Mutation and predicted binding in an antibody against dUTP diphosphatase

The target was dUTP diphosphatase from unclassified Caudoviricetes: MTKSIKVKVINESTTNALPAYETEGSAGMDLRAHINGDSPFSKIVKIENKEEHVIDIAPGELRLISTGLKVEIPAGYELQVRPRSGLAYKNMVTVLNSPGTIDSDYRGVVGVLLFNHHPSTVFRVRNGERIAQAVFAEYVRAEYDNVTDLSATDRGEGGFGSTGK

The starting antibody Fv, numbered sequentially along each chain, was: VH: EVQLVESGGGLVQPGGSLRLSCAASGFTISNAFMNWVRQAPGKGLEWVSWIGPQFDIIYYADSVKGRFTISRDNAKNSLSLQMNSLRDEDTAVYYCARDDVKLLLLVMAVWGQGTTVTVSS VL: DIQMTQSPSSVSASVGDRVTITCRASQGISKVLAWYQQKPGKAPKFLIYAASKLASGVPSRFSGSGSGTDFTLTISSLQPEDFATYYCLQSYRNRRTFGGGTKVEIK

All structures and binding effects described here came from computational prediction, not from laboratory measurement.

Round 1 combined heavy-chain L105N with light-chain N94D. Relative to the starting design, the first reference, the variant was predicted to bind far worse. Light-chain N94, in CDR-L3, had packed against target E61 and L62 and hydrogen-bonded with both, while heavy-chain L105 only grazed the target. The variant could not be placed reliably. An aspartate beside target E61 might be repelled, but neither mutation was tested alone.

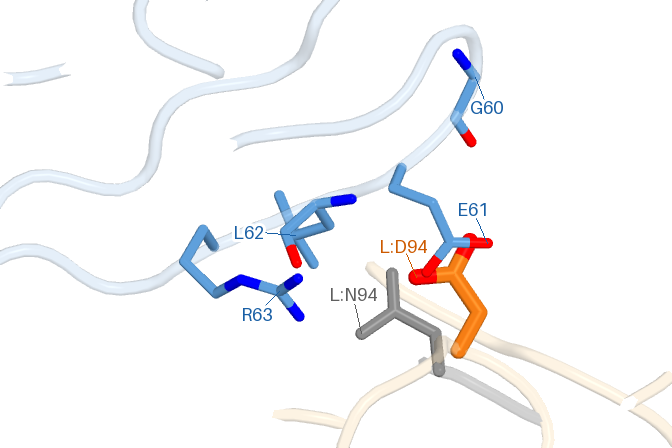
Light-chain N94D, overlaid on the reference pose near target E61 and L62, with the old side chain gray, the new one orange and target residues blue. Throughout, dashed lines are the polar contacts of just the one model drawn; the text goes by what most predictions agree on, which may be fewer bonds.

For the light-chain Y92P and N94H variant of round 2, predicted affinity fell sharply. Light-chain Y92 had rested on target F41 and hydrogen-bonded through its backbone to target R63. No dependable pose remained. Proline restricts the backbone and lacks an amide hydrogen, so it may have disturbed CDR-L3, as may the loss of the asparagine.

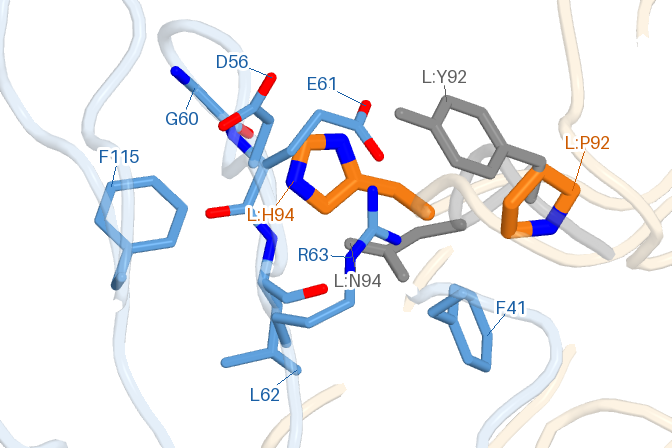
Light-chain Y92P and N94H, overlaid on the reference pose near target F41, E61, L62 and R63.

With heavy-chain W50L and Y59S plus light-chain S30A and N94P in round 3, the modelled complex seemed far more loosely bound. Heavy-chain Y59 and light-chain N94 had both packed against target L62, and heavy-chain W50 had brushed it. Uncovering that leucine might explain why the variant found no convincing position.

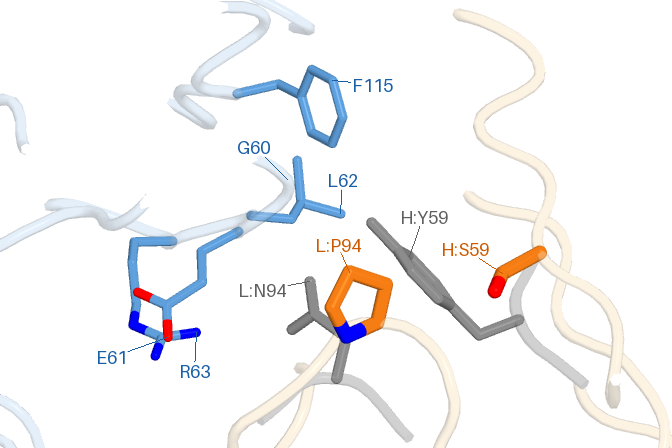
Light-chain N94P and heavy-chain Y59S near target E61, L62 and R63.

Round 4, light-chain S30N, K31N, V32Y and N94F, greatly weakened predicted affinity. In CDR-L1, K31 and V32 had lain against target P40, with V32 also reaching target F41. The mutations altered both this patch and the one facing target E61 and L62, leaving the pose too uncertain to assign blame.

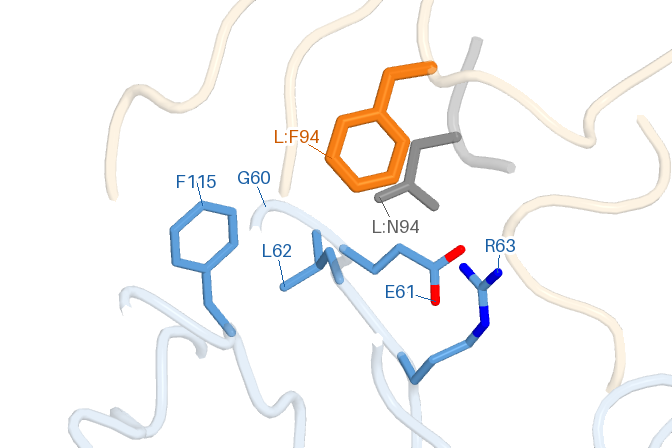
Light-chain N94F near target E61, L62 and R63.

With heavy-chain Y59M and L106W and light-chain S30Y and V32I in place for round 5, the binder was predicted to underperform the reference badly. Heavy-chain L106 and light-chain V32 had shared target P40 and F41. Three larger side chains may have crowded that loop, though there was no trustworthy pose to confirm it.

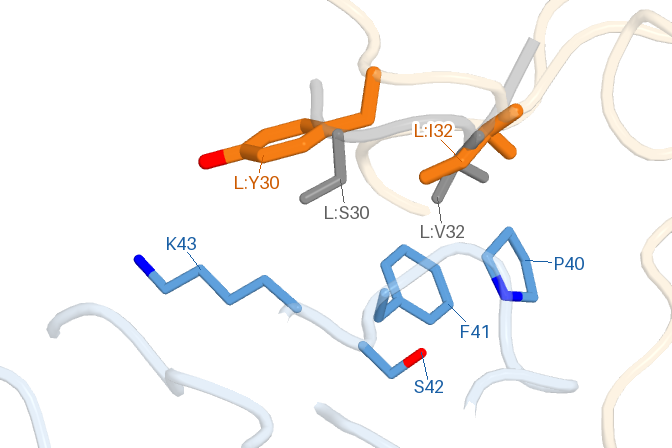
Light-chain S30Y and V32I beside target P40 through K43.

Round 6 introduced light-chain S30Q and S91L, and the variant was predicted to bind better than the reference. Where serine had only skimmed the target, glutamine hydrogen-bonded to the backbone of target P40, F41 and S42 and packed against F41. Its longer reach plausibly helped, whereas light-chain position 91 stayed marginal, but the two were not separated. Elsewhere, heavy-chain F33, V101 and L104 gained contacts, heavy-chain L106 left the target loop, and light-chain K31 lost a backbone hydrogen bond. This variant became the reference.

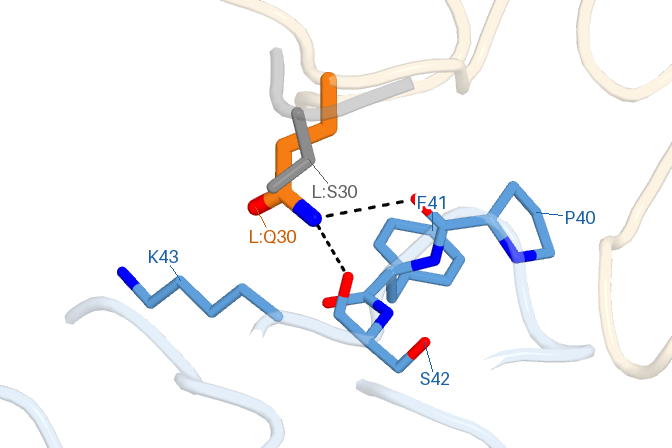
Light-chain S30Q beside target P40 through K43.

For heavy-chain L106K in round 7, computed affinity dropped steeply. This CDR-H3 leucine had only lightly touched target L62. Lysine reached target F41 but brought its positive charge close to target R63, and several neighboring packing contacts disappeared. Repulsion was a likely cause, suggesting that even a lightly engaged position can be sensitive to charge.

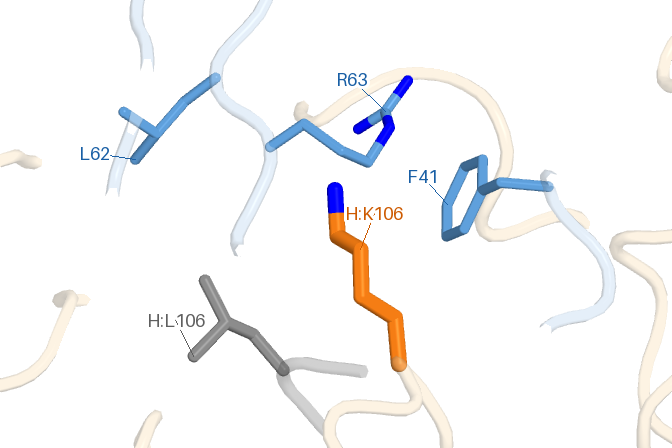
Heavy-chain L106K near target F41, L62 and R63.

With heavy-chain L104F in round 8, the modelled complex seemed more tightly bound. Leucine at this CDR-H3 position had contacted target L64 and S66. Phenylalanine kept both and added target I65 and V109, its broad ring apparently covering this largely hydrophobic surface more fully. The mutation was carried into the reference.

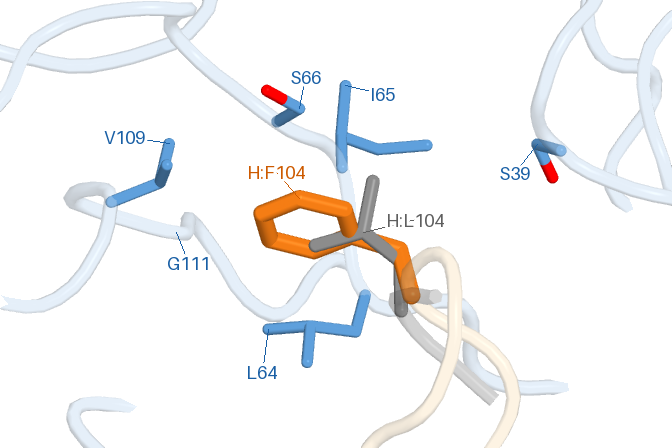
Heavy-chain L104F near target L64, I65, S66 and V109.

Round 9, heavy-chain Q54K and F104P with light-chain A50V and N94R, severely weakened predicted affinity. The proline abandoned the patch around target L64 for target S39 and P40. The arginine bonded to the backbone of target G60 but lost the asparagine's hydrogen bonds to E61 and L62. Either loss could have been costly.

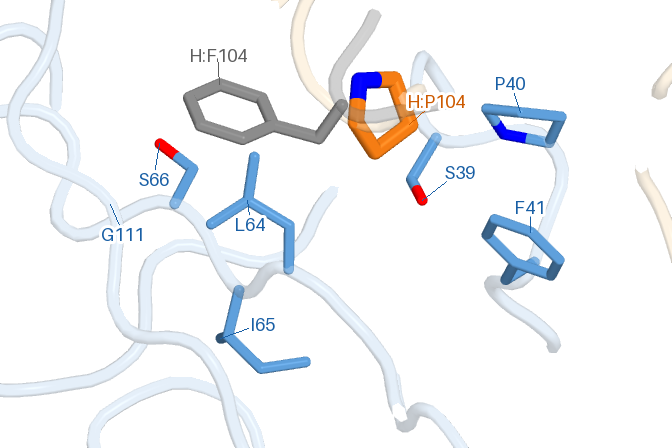
Heavy-chain F104P near target S39, P40, L64 and S66.

With heavy-chain V101Y and light-chain N94E in place for round 10, the binder was predicted to fall far short of the reference. Heavy-chain V101 had sat against target L64, where tyrosine might not fit, and glutamate put a negative charge where the light chain met target E61. Without a reliable pose, both explanations stayed tentative.

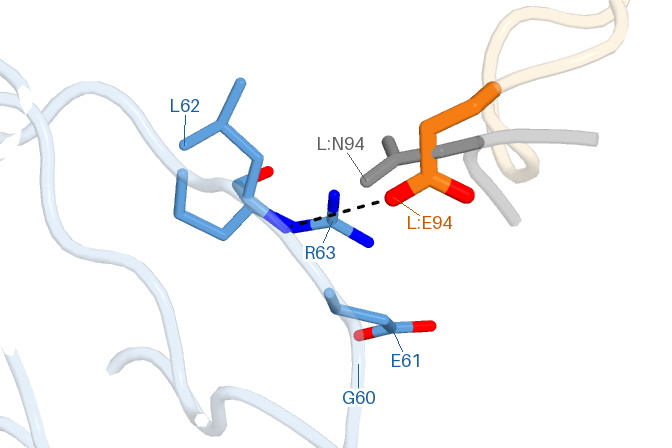
Light-chain N94E near target G60 through R63.

Round 11 paired heavy-chain L105F with light-chain Q30S, and the variant was predicted to bind far worse. Phenylalanine lay on target P40 and F41 just as leucine had, but serine lost the glutamine's hydrogen bonds to that loop. The contacts therefore pointed toward the shorter light-chain residue, without clearing the phenylalanine.

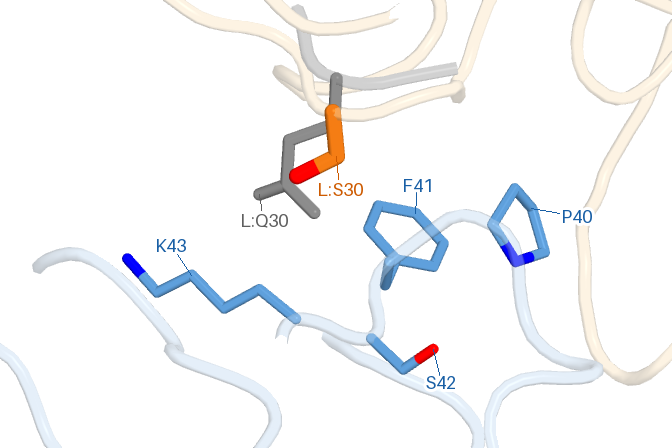
Light-chain Q30S beside target P40 through K43.

For round 12, heavy-chain I57E with light-chain Y92F, R93L and N94L, predicted affinity plunged. The mutations put a charge where heavy-chain I57 had met target L62 and L96, removed the arginine that formed a salt bridge with target E61, and replaced the hydrogen-bonding asparagine. No credible pose emerged to distinguish these possible costs.

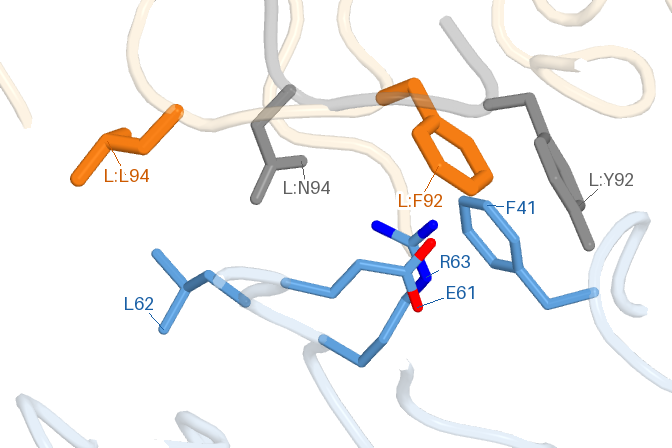
Light-chain Y92F and N94L near target F41, E61, L62 and R63.

With heavy-chain F55L, I57Y and L103N plus light-chain Y92V in round 13, the modelled complex seemed more loosely bound. Heavy-chain positions 55 and 57 lost target L96 and L62 respectively, and the light-chain valine kept the backbone bond to target R63 but lost F41. A new hydrogen bond from heavy-chain N103 to target D38 apparently did not make up for the missing hydrophobic packing.

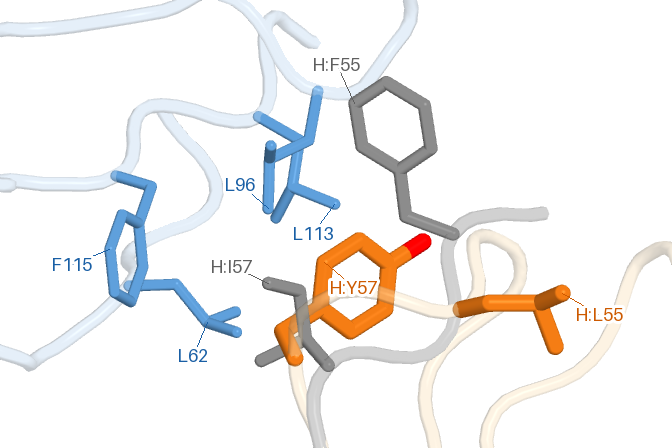
Heavy-chain I57Y and F55L near target L62, L96, L113 and F115.

Round 14, heavy-chain L103G alone, weakened predicted affinity. Both residues merely brushed the target loop around S39 and P40, so direct contacts explained little. Glycine may have loosened CDR-H3. As in the previous round, light-chain Q30 also lost its hydrogen bond to target P40.

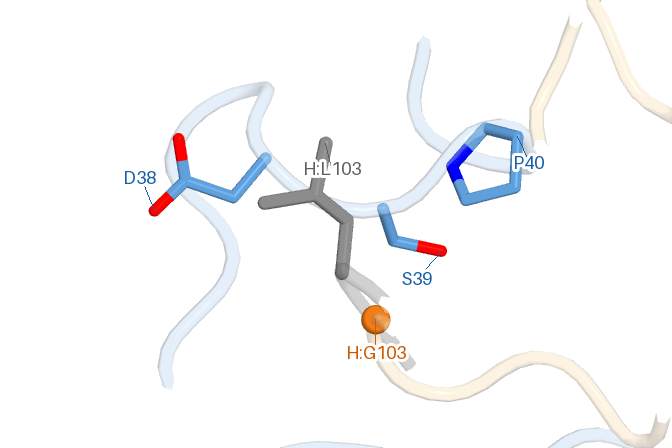
Heavy-chain L103G beside target D38, S39 and P40.

With heavy-chain Q54D and F104M and light-chain K31N and R93S in place for round 15, the binder was predicted to roughly match the reference. Methionine preserved most of the ring's contacts, light-chain N31 still met target P40, and light-chain S93 replaced the salt bridge to target E61 with a hydrogen bond. Heavy-chain position 54 lost target S98. These mutations seemed tolerated as a group but were not kept.

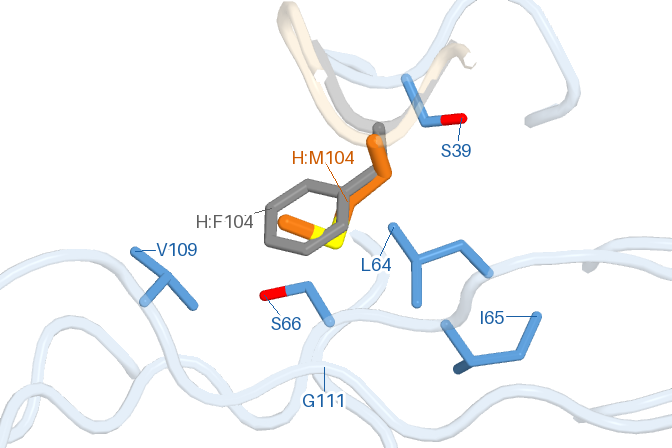
Heavy-chain F104M near target L64, S66 and V109.

Round 16 combined heavy-chain S30G, G52V and L106F with light-chain R93S, and the variant was predicted to bind better. Heavy-chain F106 spread across target L62, L64 and L113, where leucine had made little contact, and V52 in CDR-H2 newly reached target L62. Heavy-chain position 30 remained disengaged, and light-chain S93 again hydrogen-bonded to target E61. Fuller burial of the leucines was the likeliest explanation, though no mutation was isolated. All four entered the reference.

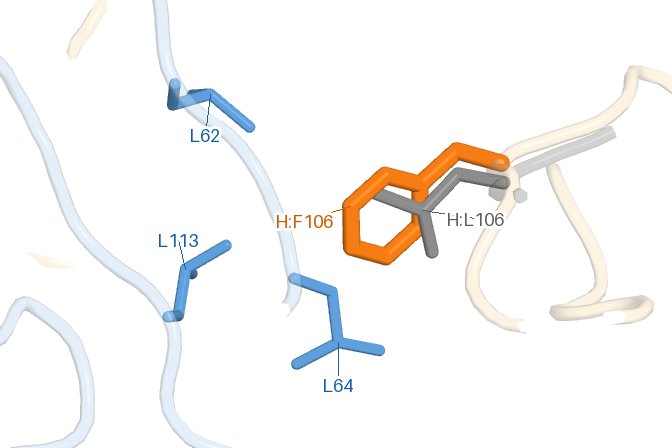
Heavy-chain L106F near target L62, L64 and L113.

For heavy-chain W50Y and I57V in round 17, predicted affinity stayed about level. Valine retained the isoleucine's contacts with target L96 and F115, while tyrosine gave up the tryptophan's contact with target L62, perhaps affordable because other residues covered it. The reference was unchanged.

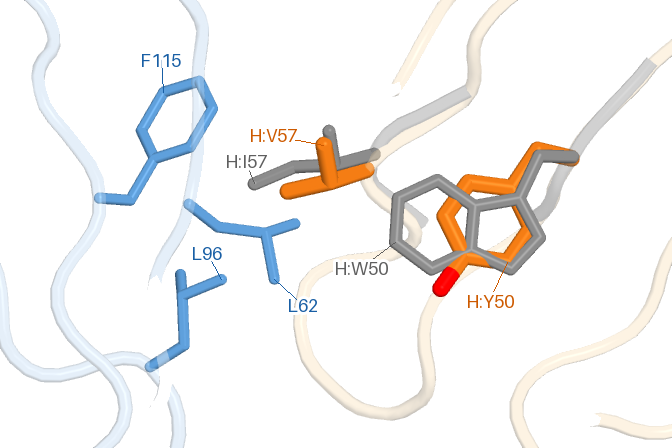
Heavy-chain I57V and W50Y near target L62, L96 and F115.

The best design was that of round 16, predicted to bind far better than the start and with a confidently modelled interface. It carried heavy-chain S30G, G52V, L104F and L106F and light-chain S30Q, S91L and R93S: VH: EVQLVESGGGLVQPGGSLRLSCAASGFTIGNAFMNWVRQAPGKGLEWVSWIVPQFDIIYYADSVKGRFTISRDNAKNSLSLQMNSLRDEDTAVYYCARDDVKLFLFVMAVWGQGTTVTVSS VL: DIQMTQSPSSVSASVGDRVTITCRASQGIQKVLAWYQQKPGKAPKFLIYAASKLASGVPSRFSGSGSGTDFTLTISSLQPEDFATYYCLQLYSNRRTFGGGTKVEIK

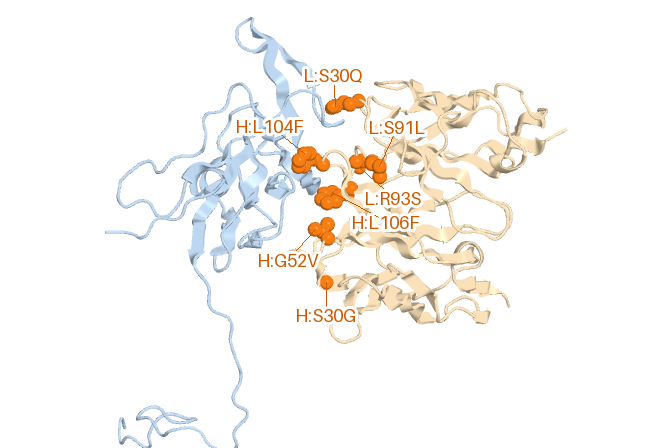
The whole final complex, with the target pale blue, the binder pale orange and side chains that differ from the start as orange spheres.

Overall, the predictions favored a heavy chain that covered target L62, L64, L96, V109 and L113 with hydrophobic side chains. Phenylalanine at heavy-chain 104 had the clearest support, with methionine tolerated in combination. Heavy-chain F106 and V52 were favored as part of a group, and heavy-chain 57 accepted isoleucine or valine.

In the light chain, the predictions favored glutamine at 30 to reach the backbone of target P40 through S42, tyrosine at 92 against target F41, and asparagine at 94 beside target E61 and L62. Light-chain 93 could engage target E61 with either arginine or serine. Every variant that replaced light-chain N94 fared far worse, although each carried other mutations. The predictions also argued against lysine at heavy-chain 106 near target R63 and glycine at heavy-chain 103, and, less directly, against acidic residues beside target E61 and prolines in the contacting loops.